The target is a DUF3310 domain-containing protein from Gammaproteobacteria.

Target sequence: MVPNALDVQVGGTHYKDCAIQPIEYIHANKLGFAEGNVVKYITRHRQKHGADDVRKVIHYCQLLLELEYGAGKTEGGV

Starting minibinder sequence: SNEELARMIRKVSIIAKEALKHLAEAPENDPEMNLFLEVVFATKSIRELEIAKEAAEELGKGMPRAQRTLLRTLDKVLAKKRAQ

Folding the sequences together gives this model.
């Protein structure tokens, strides 16, 4: 069952008070999966899952570090 | 190079696994989640999307509802990219 018209908006009802909807920002800046989840969870935590959403932000920041900056580039020298 | 391909497969497989987990935790046919996945996977190349599809086929075997949804999303994004 899909939500009603207000609930089927891009970004859902959790984002009604946002000046810019998270999905709009994610799309316009071509953000990937990890970055997109960071934006999504940091935007909604006060209205939804509180600390659990903040923990998800931390998780996706750590994933982003691993995917883009940590893996395969820890070479210490010769 | 083989190193670059292996890195691509690893990154895309991790993303596919995370997407499956989110879909398994979400309500069935969640339009907000489905749109989010379409948007973020649209940033990937056709090759990356093909890799994501292979990863979803393997990693999603224990999550048939999530697997079905993710494969549908990837096919939709692939179709759009191939039509351009």
């Amino acid at each position: 069952m899909v939500p009603n018209a207000l609930d089927v908006q891009v970004g859902g009802t959790h984002y009604k008070d946002c000046a810019i909807q998270p999905i709009e920002y994610i799309h316009a800046n071509k953000l990937g999966f990890a970055e997109g989840n960071v934006v999504k969870y940091i935007t909604r935590h006060r209205q939804k899952h509180g600390a659990d959403d903040v923990r998800k932000v931390i998780h996706y920041c750590q994933l982003l570090l691993e995917l883009e900056y940590g893996a395969g580039k820890t070479e210490g020298g010769v | 190079s083989n190193e670059e391909l292996a890195r691509m497969i690893r990154k895309v497989s991790i993303i596919a696994k995370e997407a499956l987990k989110h879909l398994a935790e979400a309500p069935e046919n969640d339009p907000e989640m489905n749109l989010f996945l379409e948007v973020v996977f649209a940033t990937k190349s056709i090759r990356e999307l093909e890799i994501a599809k292979e990863a979803a086929e393997e990693l999603g075997k224990g999550m048939p509802r999530a697997q079905r949804t993710l494969l549908r999303t990837l096919d939709k994004v692939l179709a759009k990219k191939r039509a351009q």

Every structure and binding outcome here is a computed prediction, not a measurement.

Let's talk about A19W, H22W and M33E. In the starting binder, A19 and H22 of helix 1 meet target F33 and target Y41 and Y60, respectively, while M33 of helix 2 grazes target K40. Together the substitutions help predicted binding, and this variant becomes the running best. W19 still touches F33, and W22 trades a hydrogen bond to Y60 for bonds to target N37 and Y41. Binder E33 and E25 form salt bridges with target K40 and K56. Charge pairing may contribute, but no substitution can be credited alone.

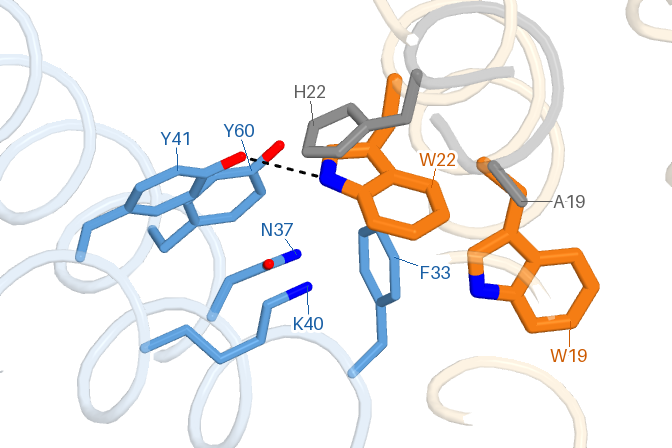
H22W and A19W near target F33, N37, K40, Y41 and Y60, with old side chains gray, new ones orange and target residues blue. In every panel, a dashed line is a polar contact in that particular model; the discussion ignores those that don't recur across predictions.

W19A returns the tryptophan lying against target F33 to alanine. With it in place, predicted binding is stronger than for the running best, so it is carried forward. A19 still reaches F33, and binder E18 regains its contact with that ring. The tryptophan was probably crowding this spot, a cost hidden by its companion substitutions.

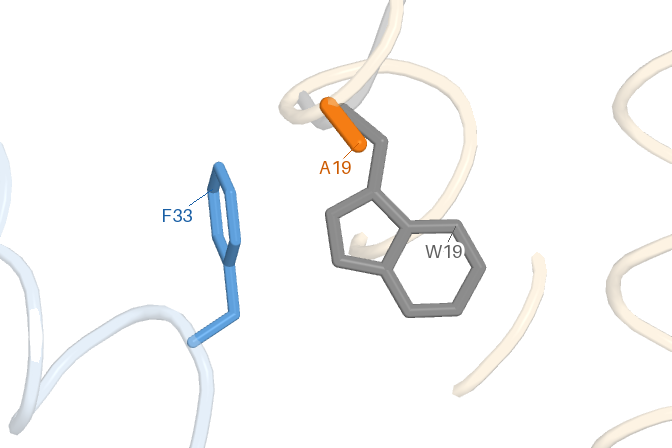
W19A beside target F33.

F36N and T43Q alter helix 2, where F36 nestles among target I23, I26, F33, G36, N37 and K40, and T43 touches target K30. Carrying both, the binder is predicted to interact far more weakly than the running best. Q43 still meets K30, but N36 holds no lasting contact and the binder shifts. Losing a large nonpolar side chain is the likely cause.

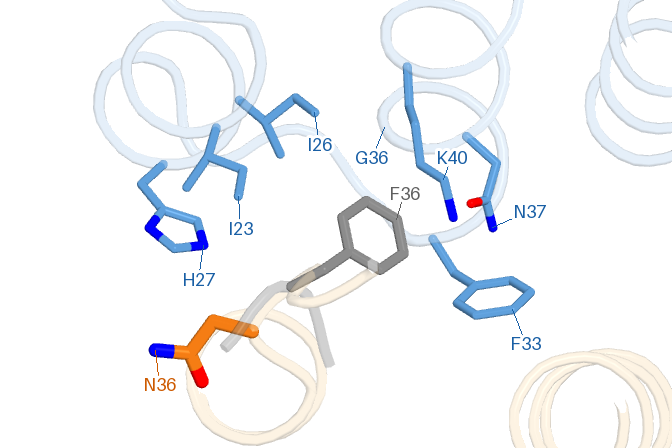
F36N amid target I23, I26, F33, G36 and N37.

W22S removes a ring that touches target F33 and hydrogen-bonds to N37 and Y41, while V39I enlarges a helix 2 residue facing target I23, I26 and H27. Predicted affinity stays about where it was, and neither is kept. S22 only skims the target, and I39 retains I23 and H27, suggesting that the tryptophan's contacts are dispensable.

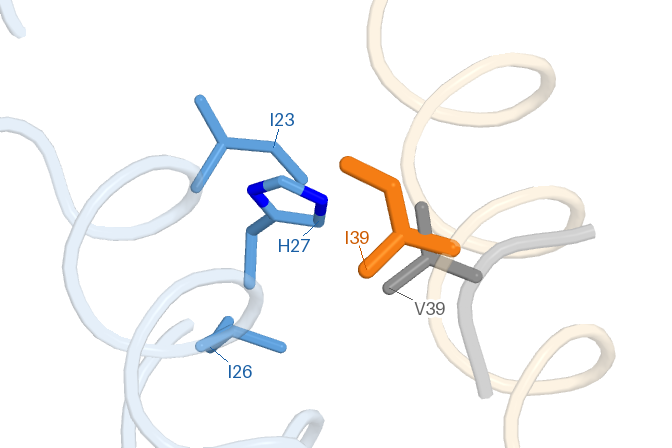
V39I beside target I23, I26 and H27.

I14K replaces a helix 1 residue resting on target L67, and W22E replaces the tryptophan at target F33, N37 and Y41. The modelled interaction gains strength, making this variant the running best. K14 lies along target L63 and E66. E22 forms salt bridges with target K40 and K56 and hydrogen bonds with Y41 and Y60. An acid plausibly suits these lysines and tyrosines, though each substitution's share of the gain is unknown.

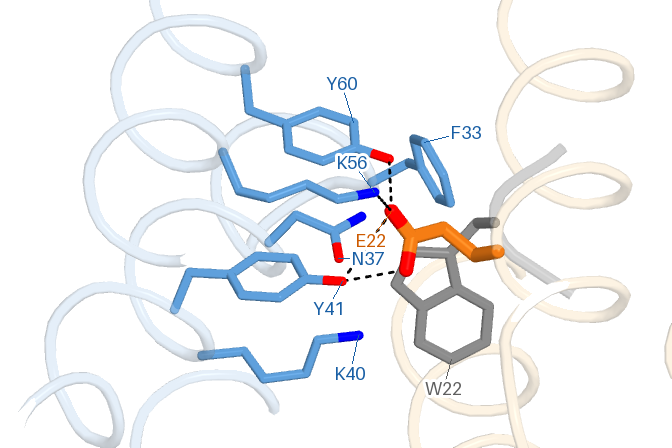
W22E among target N37, K40, Y41, K56 and Y60.

Binder E18 hydrogen-bonds to target H59, E33 pairs with target K40, and F36 covers the patch around target I23 and I26. Substituting E18V, E33Q and F36E gives a worse predicted binder. V18 touches target F33, Y60 and L63, Q33 hardly reaches K40, and E36 leaves the patch to pair with K40. The new salt bridge apparently cannot repay the combined losses.

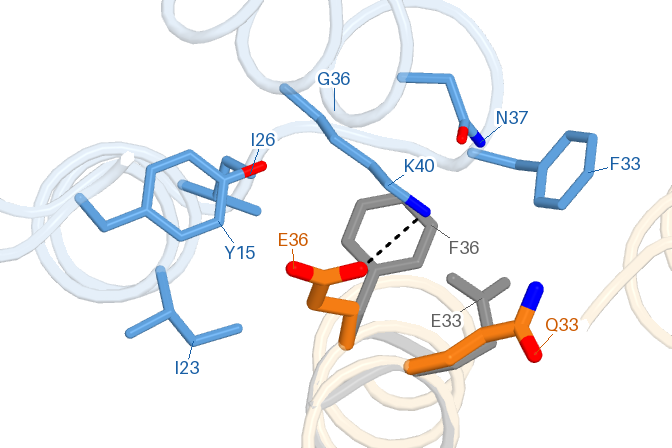
F36E and E33Q near target I23, I26, F33 and K40.

Let's talk about K11T and E22K. In helix 1, K11 hydrogen-bonds to the backbone of target L67, and E22 pairs with target K40 and K56. The substitutions hurt predicted binding. T11 touches L67 without the hydrogen bond. K22 bonds to target N37 and Y41 but sits close to K40, and binder E25 loses its bridge to K56. Repulsion between lysines probably contributes.

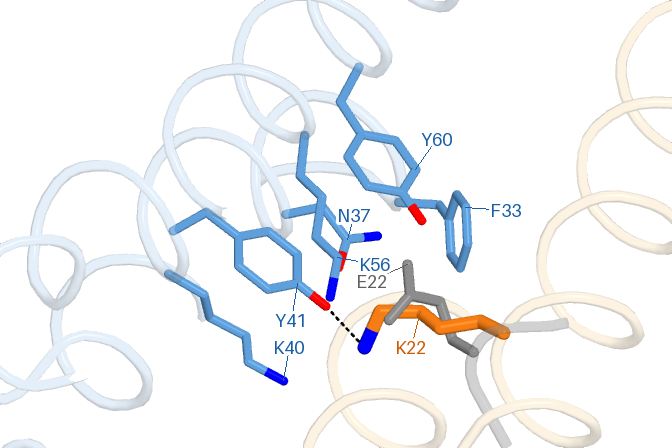
E22K among target N37, K40, Y41 and K56.

E32L, F36D and V40W all fall in helix 2. E32 grazes target H14, F36 covers the patch at target I23 and I26, and V40 meets target G32 and F33. With these substitutions in place, predicted binding is far weaker than for the running best. W40 keeps its partners, but L32 and D36 scarcely reach the target, and the binder shifts, pulling T43 off target K30. Aspartate probably suits the nonpolar patch poorly.

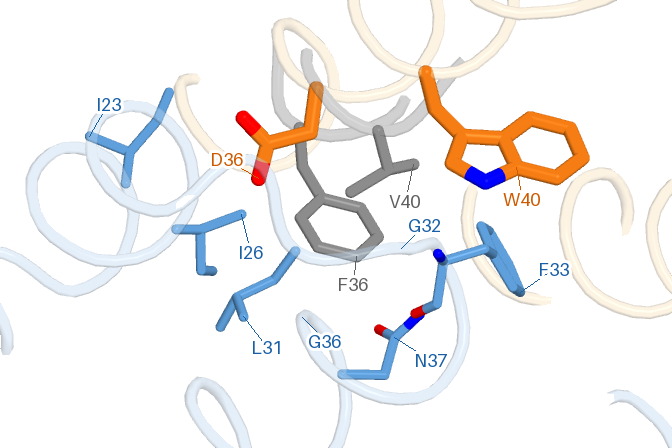
F36D and V40W near target I23, I26, G32 and F33.

I15A trims a helix 1 residue spanning target F33 and L67, and E32D shortens one that brushes target H14. Carrying both, the binder forms a weaker predicted interaction than the running best. A15 reaches only F33, and D32 has no stable partner. Binder K11 swaps its bond to L67 for a salt bridge with target E68. Alanine may be too short to fill the isoleucine's place.

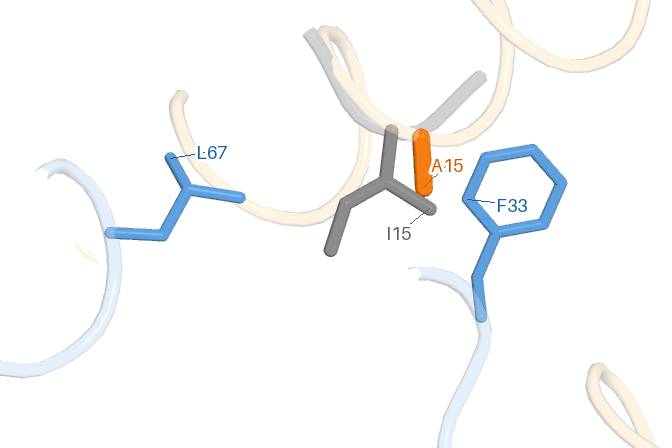
I15A beside target F33 and L67.

V39T puts a hydroxyl where valine meets target I23, I26 and H27. With it, predicted affinity stays roughly level, and valine is retained. T39 keeps I23 and H27, although binder F36 loses contact with I23. Threonine's similar shape seems sufficient here.

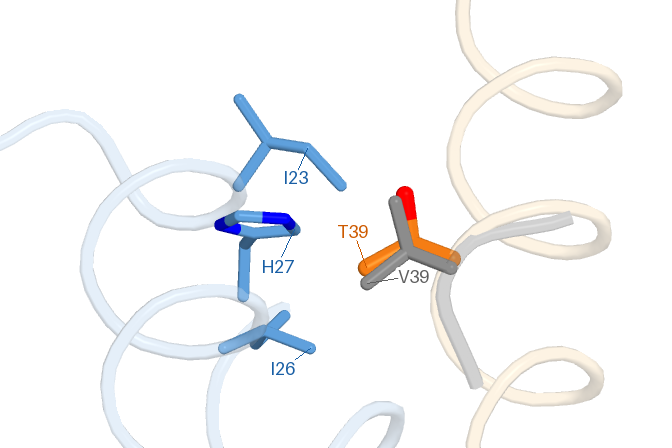
V39T beside target I23, I26 and H27.

F36S removes the ring lying against target I23, I26, F33, G36 and N37. The modelled interaction loses strength against the running best. S36 merely grazes I23. Because nothing else is substituted, this variant shows that position 36 itself matters, most likely by burying nonpolar surface.

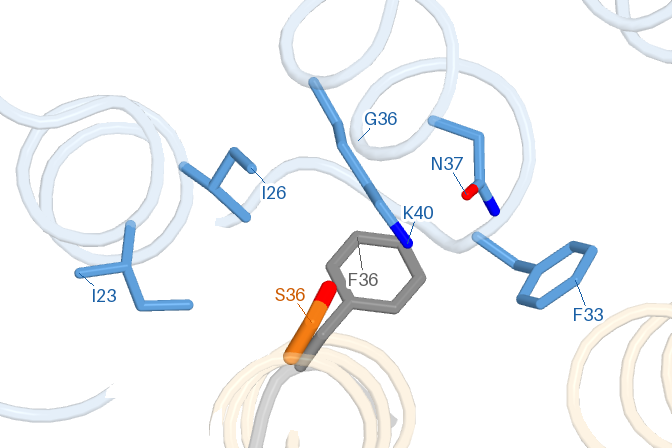
F36S amid target I23, I26, F33, G36 and N37.

Binder A19 sets its methyl group against target F33. Substituting A19Q gives a far worse predicted binder. Q19 still touches that ring, but binder F36 and L37 both lose it. As with tryptophan, a larger side chain here seems to keep other binder residues from F33.

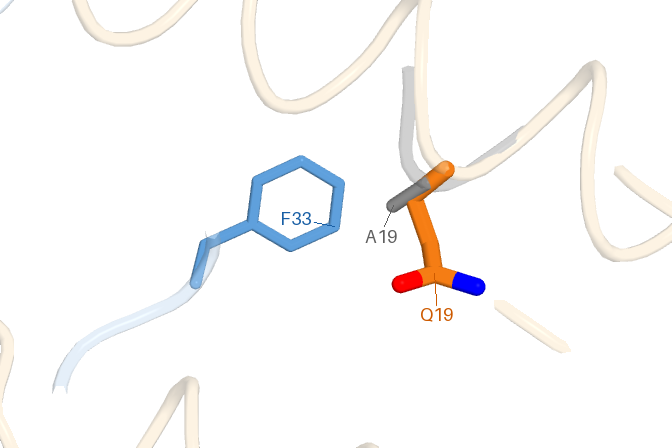
A19Q beside target F33.

Let's talk about I15F and V39M, which enlarge residues facing target F33 and L67, and target I23, I26 and H27, respectively. They hurt predicted binding badly. F15 loses L67, M39 loses I26, and the binder moves, separating T43 from target K30. Extra bulk at either position may disturb the fit.

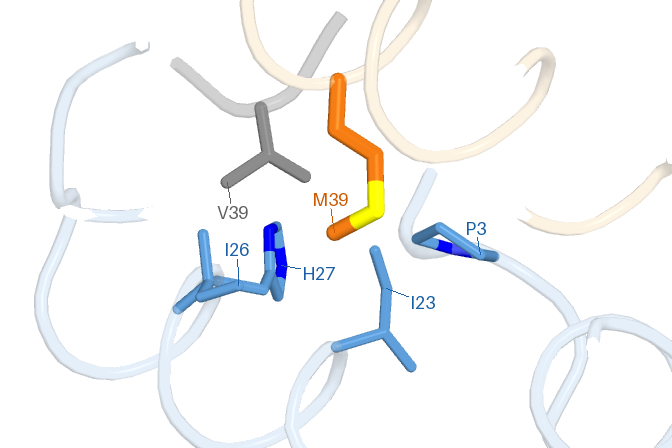
V39M near target P3, I23, I26 and H27.

F36M puts a flexible chain in place of the ring at target I23, I26, F33, G36 and N37. Carrying it, the binder roughly matches the running best in predicted strength, and phenylalanine stays. M36 touches target I23, I26 and K40, suggesting that nonpolar bulk matters more than aromaticity.

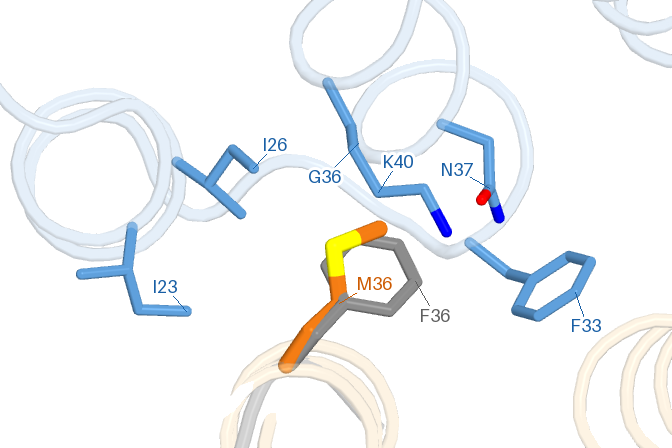
F36M amid target I23, I26, F33 and K40.

K11R, K14I and K76R come together. K11 bonds to target L67, K14 lies along target L63 and E66, and K76 in helix 4 has no regular target partner. With all three in place, predicted binding is about the same, and none is kept. R11 and I14 both touch L67, without the backbone hydrogen bond, and R76 stays unengaged. Lysine appears optional at these positions.

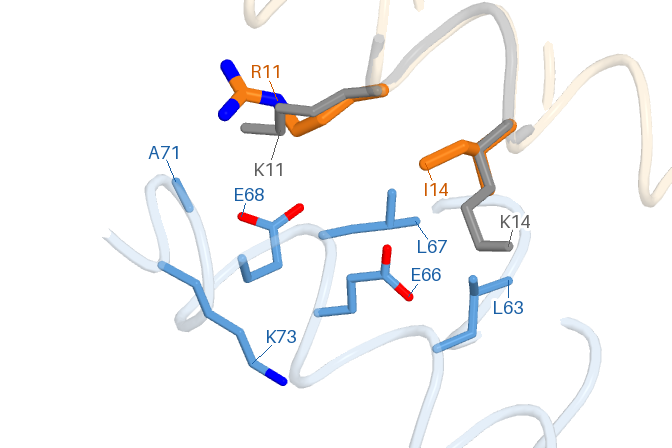
K14I and K11R near target L63, E66, L67 and E68.

I15M alters the residue spanning target F33 and L67, D30Y a loop residue without a lasting contact, and E32L one that skims target H14. With these, predicted affinity falls sharply. The variant cannot be placed reliably on the target, so there are no contacts to explain the loss.

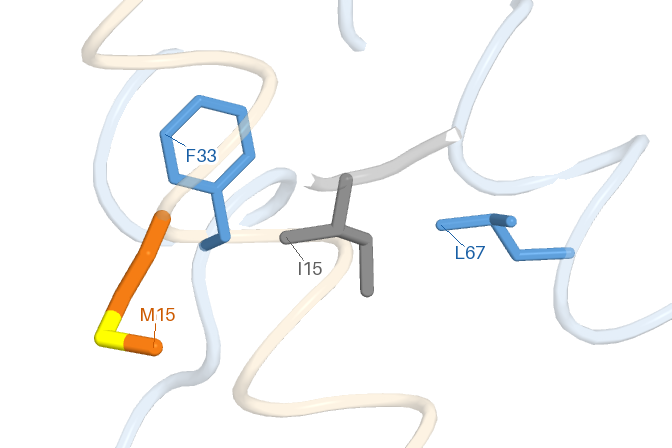
I15M beside target F33 and L67, with the variant laid onto the running best's pose.

E25R reverses a charge paired with target K56, F36W enlarges the ring at target I23 and I26, and V40S shrinks the residue on target G32 and F33. The modelled interaction loses a great deal of strength. R25 puts positive charge near K56, W36 reaches target Y15 and P22 but leaves F33, and S40 loses G32. Repulsion and altered packing may both contribute, despite a new salt bridge from binder K14 to target E66.

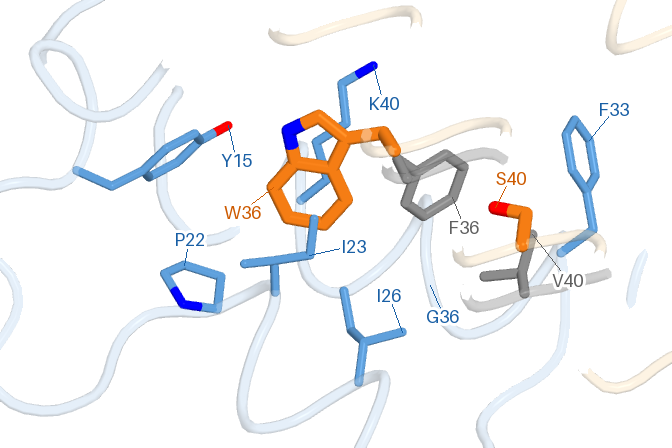
F36W and V40S near target Y15, P22, I23, I26 and F33.

Binder E22 pairs with target K40 and K56 and hydrogen-bonds to Y41 and Y60. Substituting E22M gives essentially no change in predicted binding, and glutamate stays. M22 gives up that whole network and touches target F33. Perhaps nonpolar contact compensates, or the polar bonds barely repay the cost of stripping water from a charge.

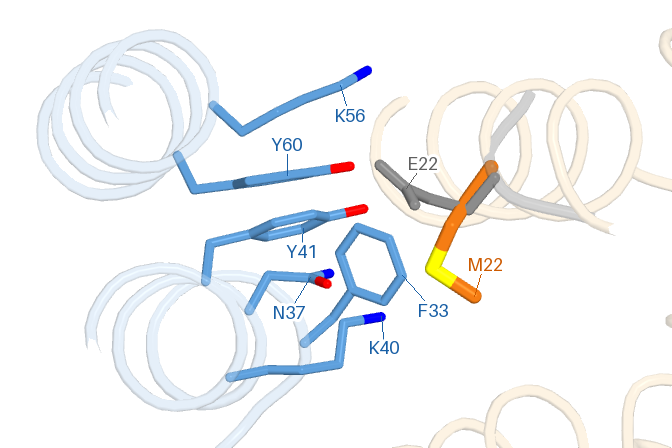
E22M among target F33, K40, Y41, K56 and Y60.

Let's talk about I15V, L37M and V39S. I15 spans target F33 and L67, L37 in helix 2 also meets F33, and V39 faces target I23, I26 and H27. The substitutions hardly change predicted binding and are not kept. V15 and M37 preserve their partners, and S39 hydrogen-bonds to H27, possibly offsetting packing lost by binder L35 and F36.

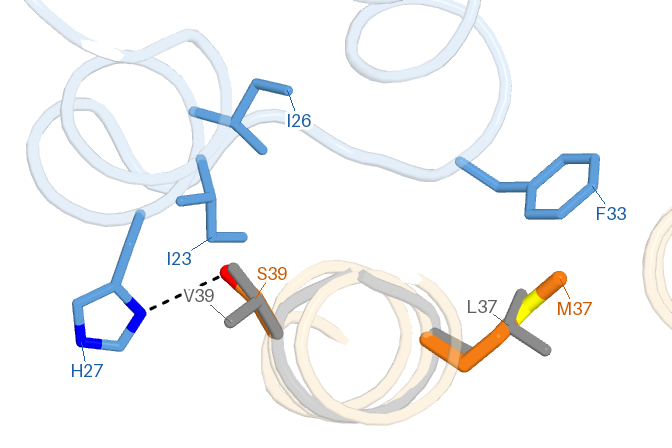
V39S and L37M near target I23, I26, H27 and F33.

The best design overall carries I14K, H22E and M33E. Its interface is modelled with confidence, and it is predicted to bind far better than the start.

Final sequence: SNEELARMIRKVSKIAKEALKELAEAPENDPEENLFLEVVFATKSIRELEIAKEAAEELGKGMPRAQRTLLRTLDKVLAKKRAQ

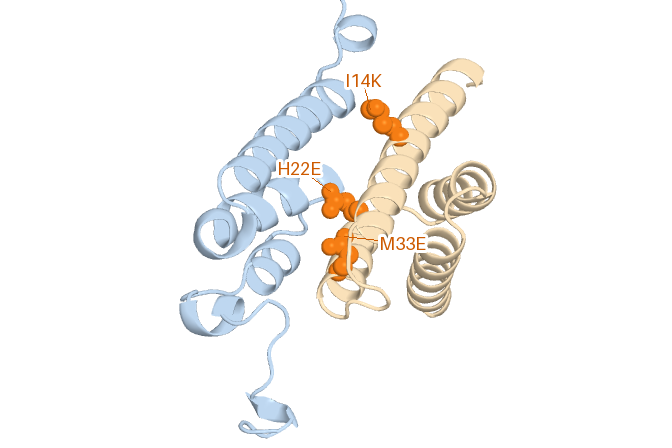
The final complex, with the target pale blue, the binder pale orange and side chains that differ from the start as orange spheres.

The predictions favor a binder that fits closely around target F33 and covers the patch at target I23 and I26. Binder position 36 needs a sizeable nonpolar side chain, phenylalanine or methionine, while position 19 does best as a small alanine. Isoleucine or valine suits position 15, spanning target F33 and L67, and valine suits position 40, though that evidence comes from combined substitutions. Position 39 is more forgiving, accepting threonine.

Near target K40 and K56, the favored design places glutamates at binder positions 22, 25 and 33, although methionine serves about equally at 22. The predictions argue against positive charge facing those lysines, small polar or acidic residues at 36, and added bulk at 19.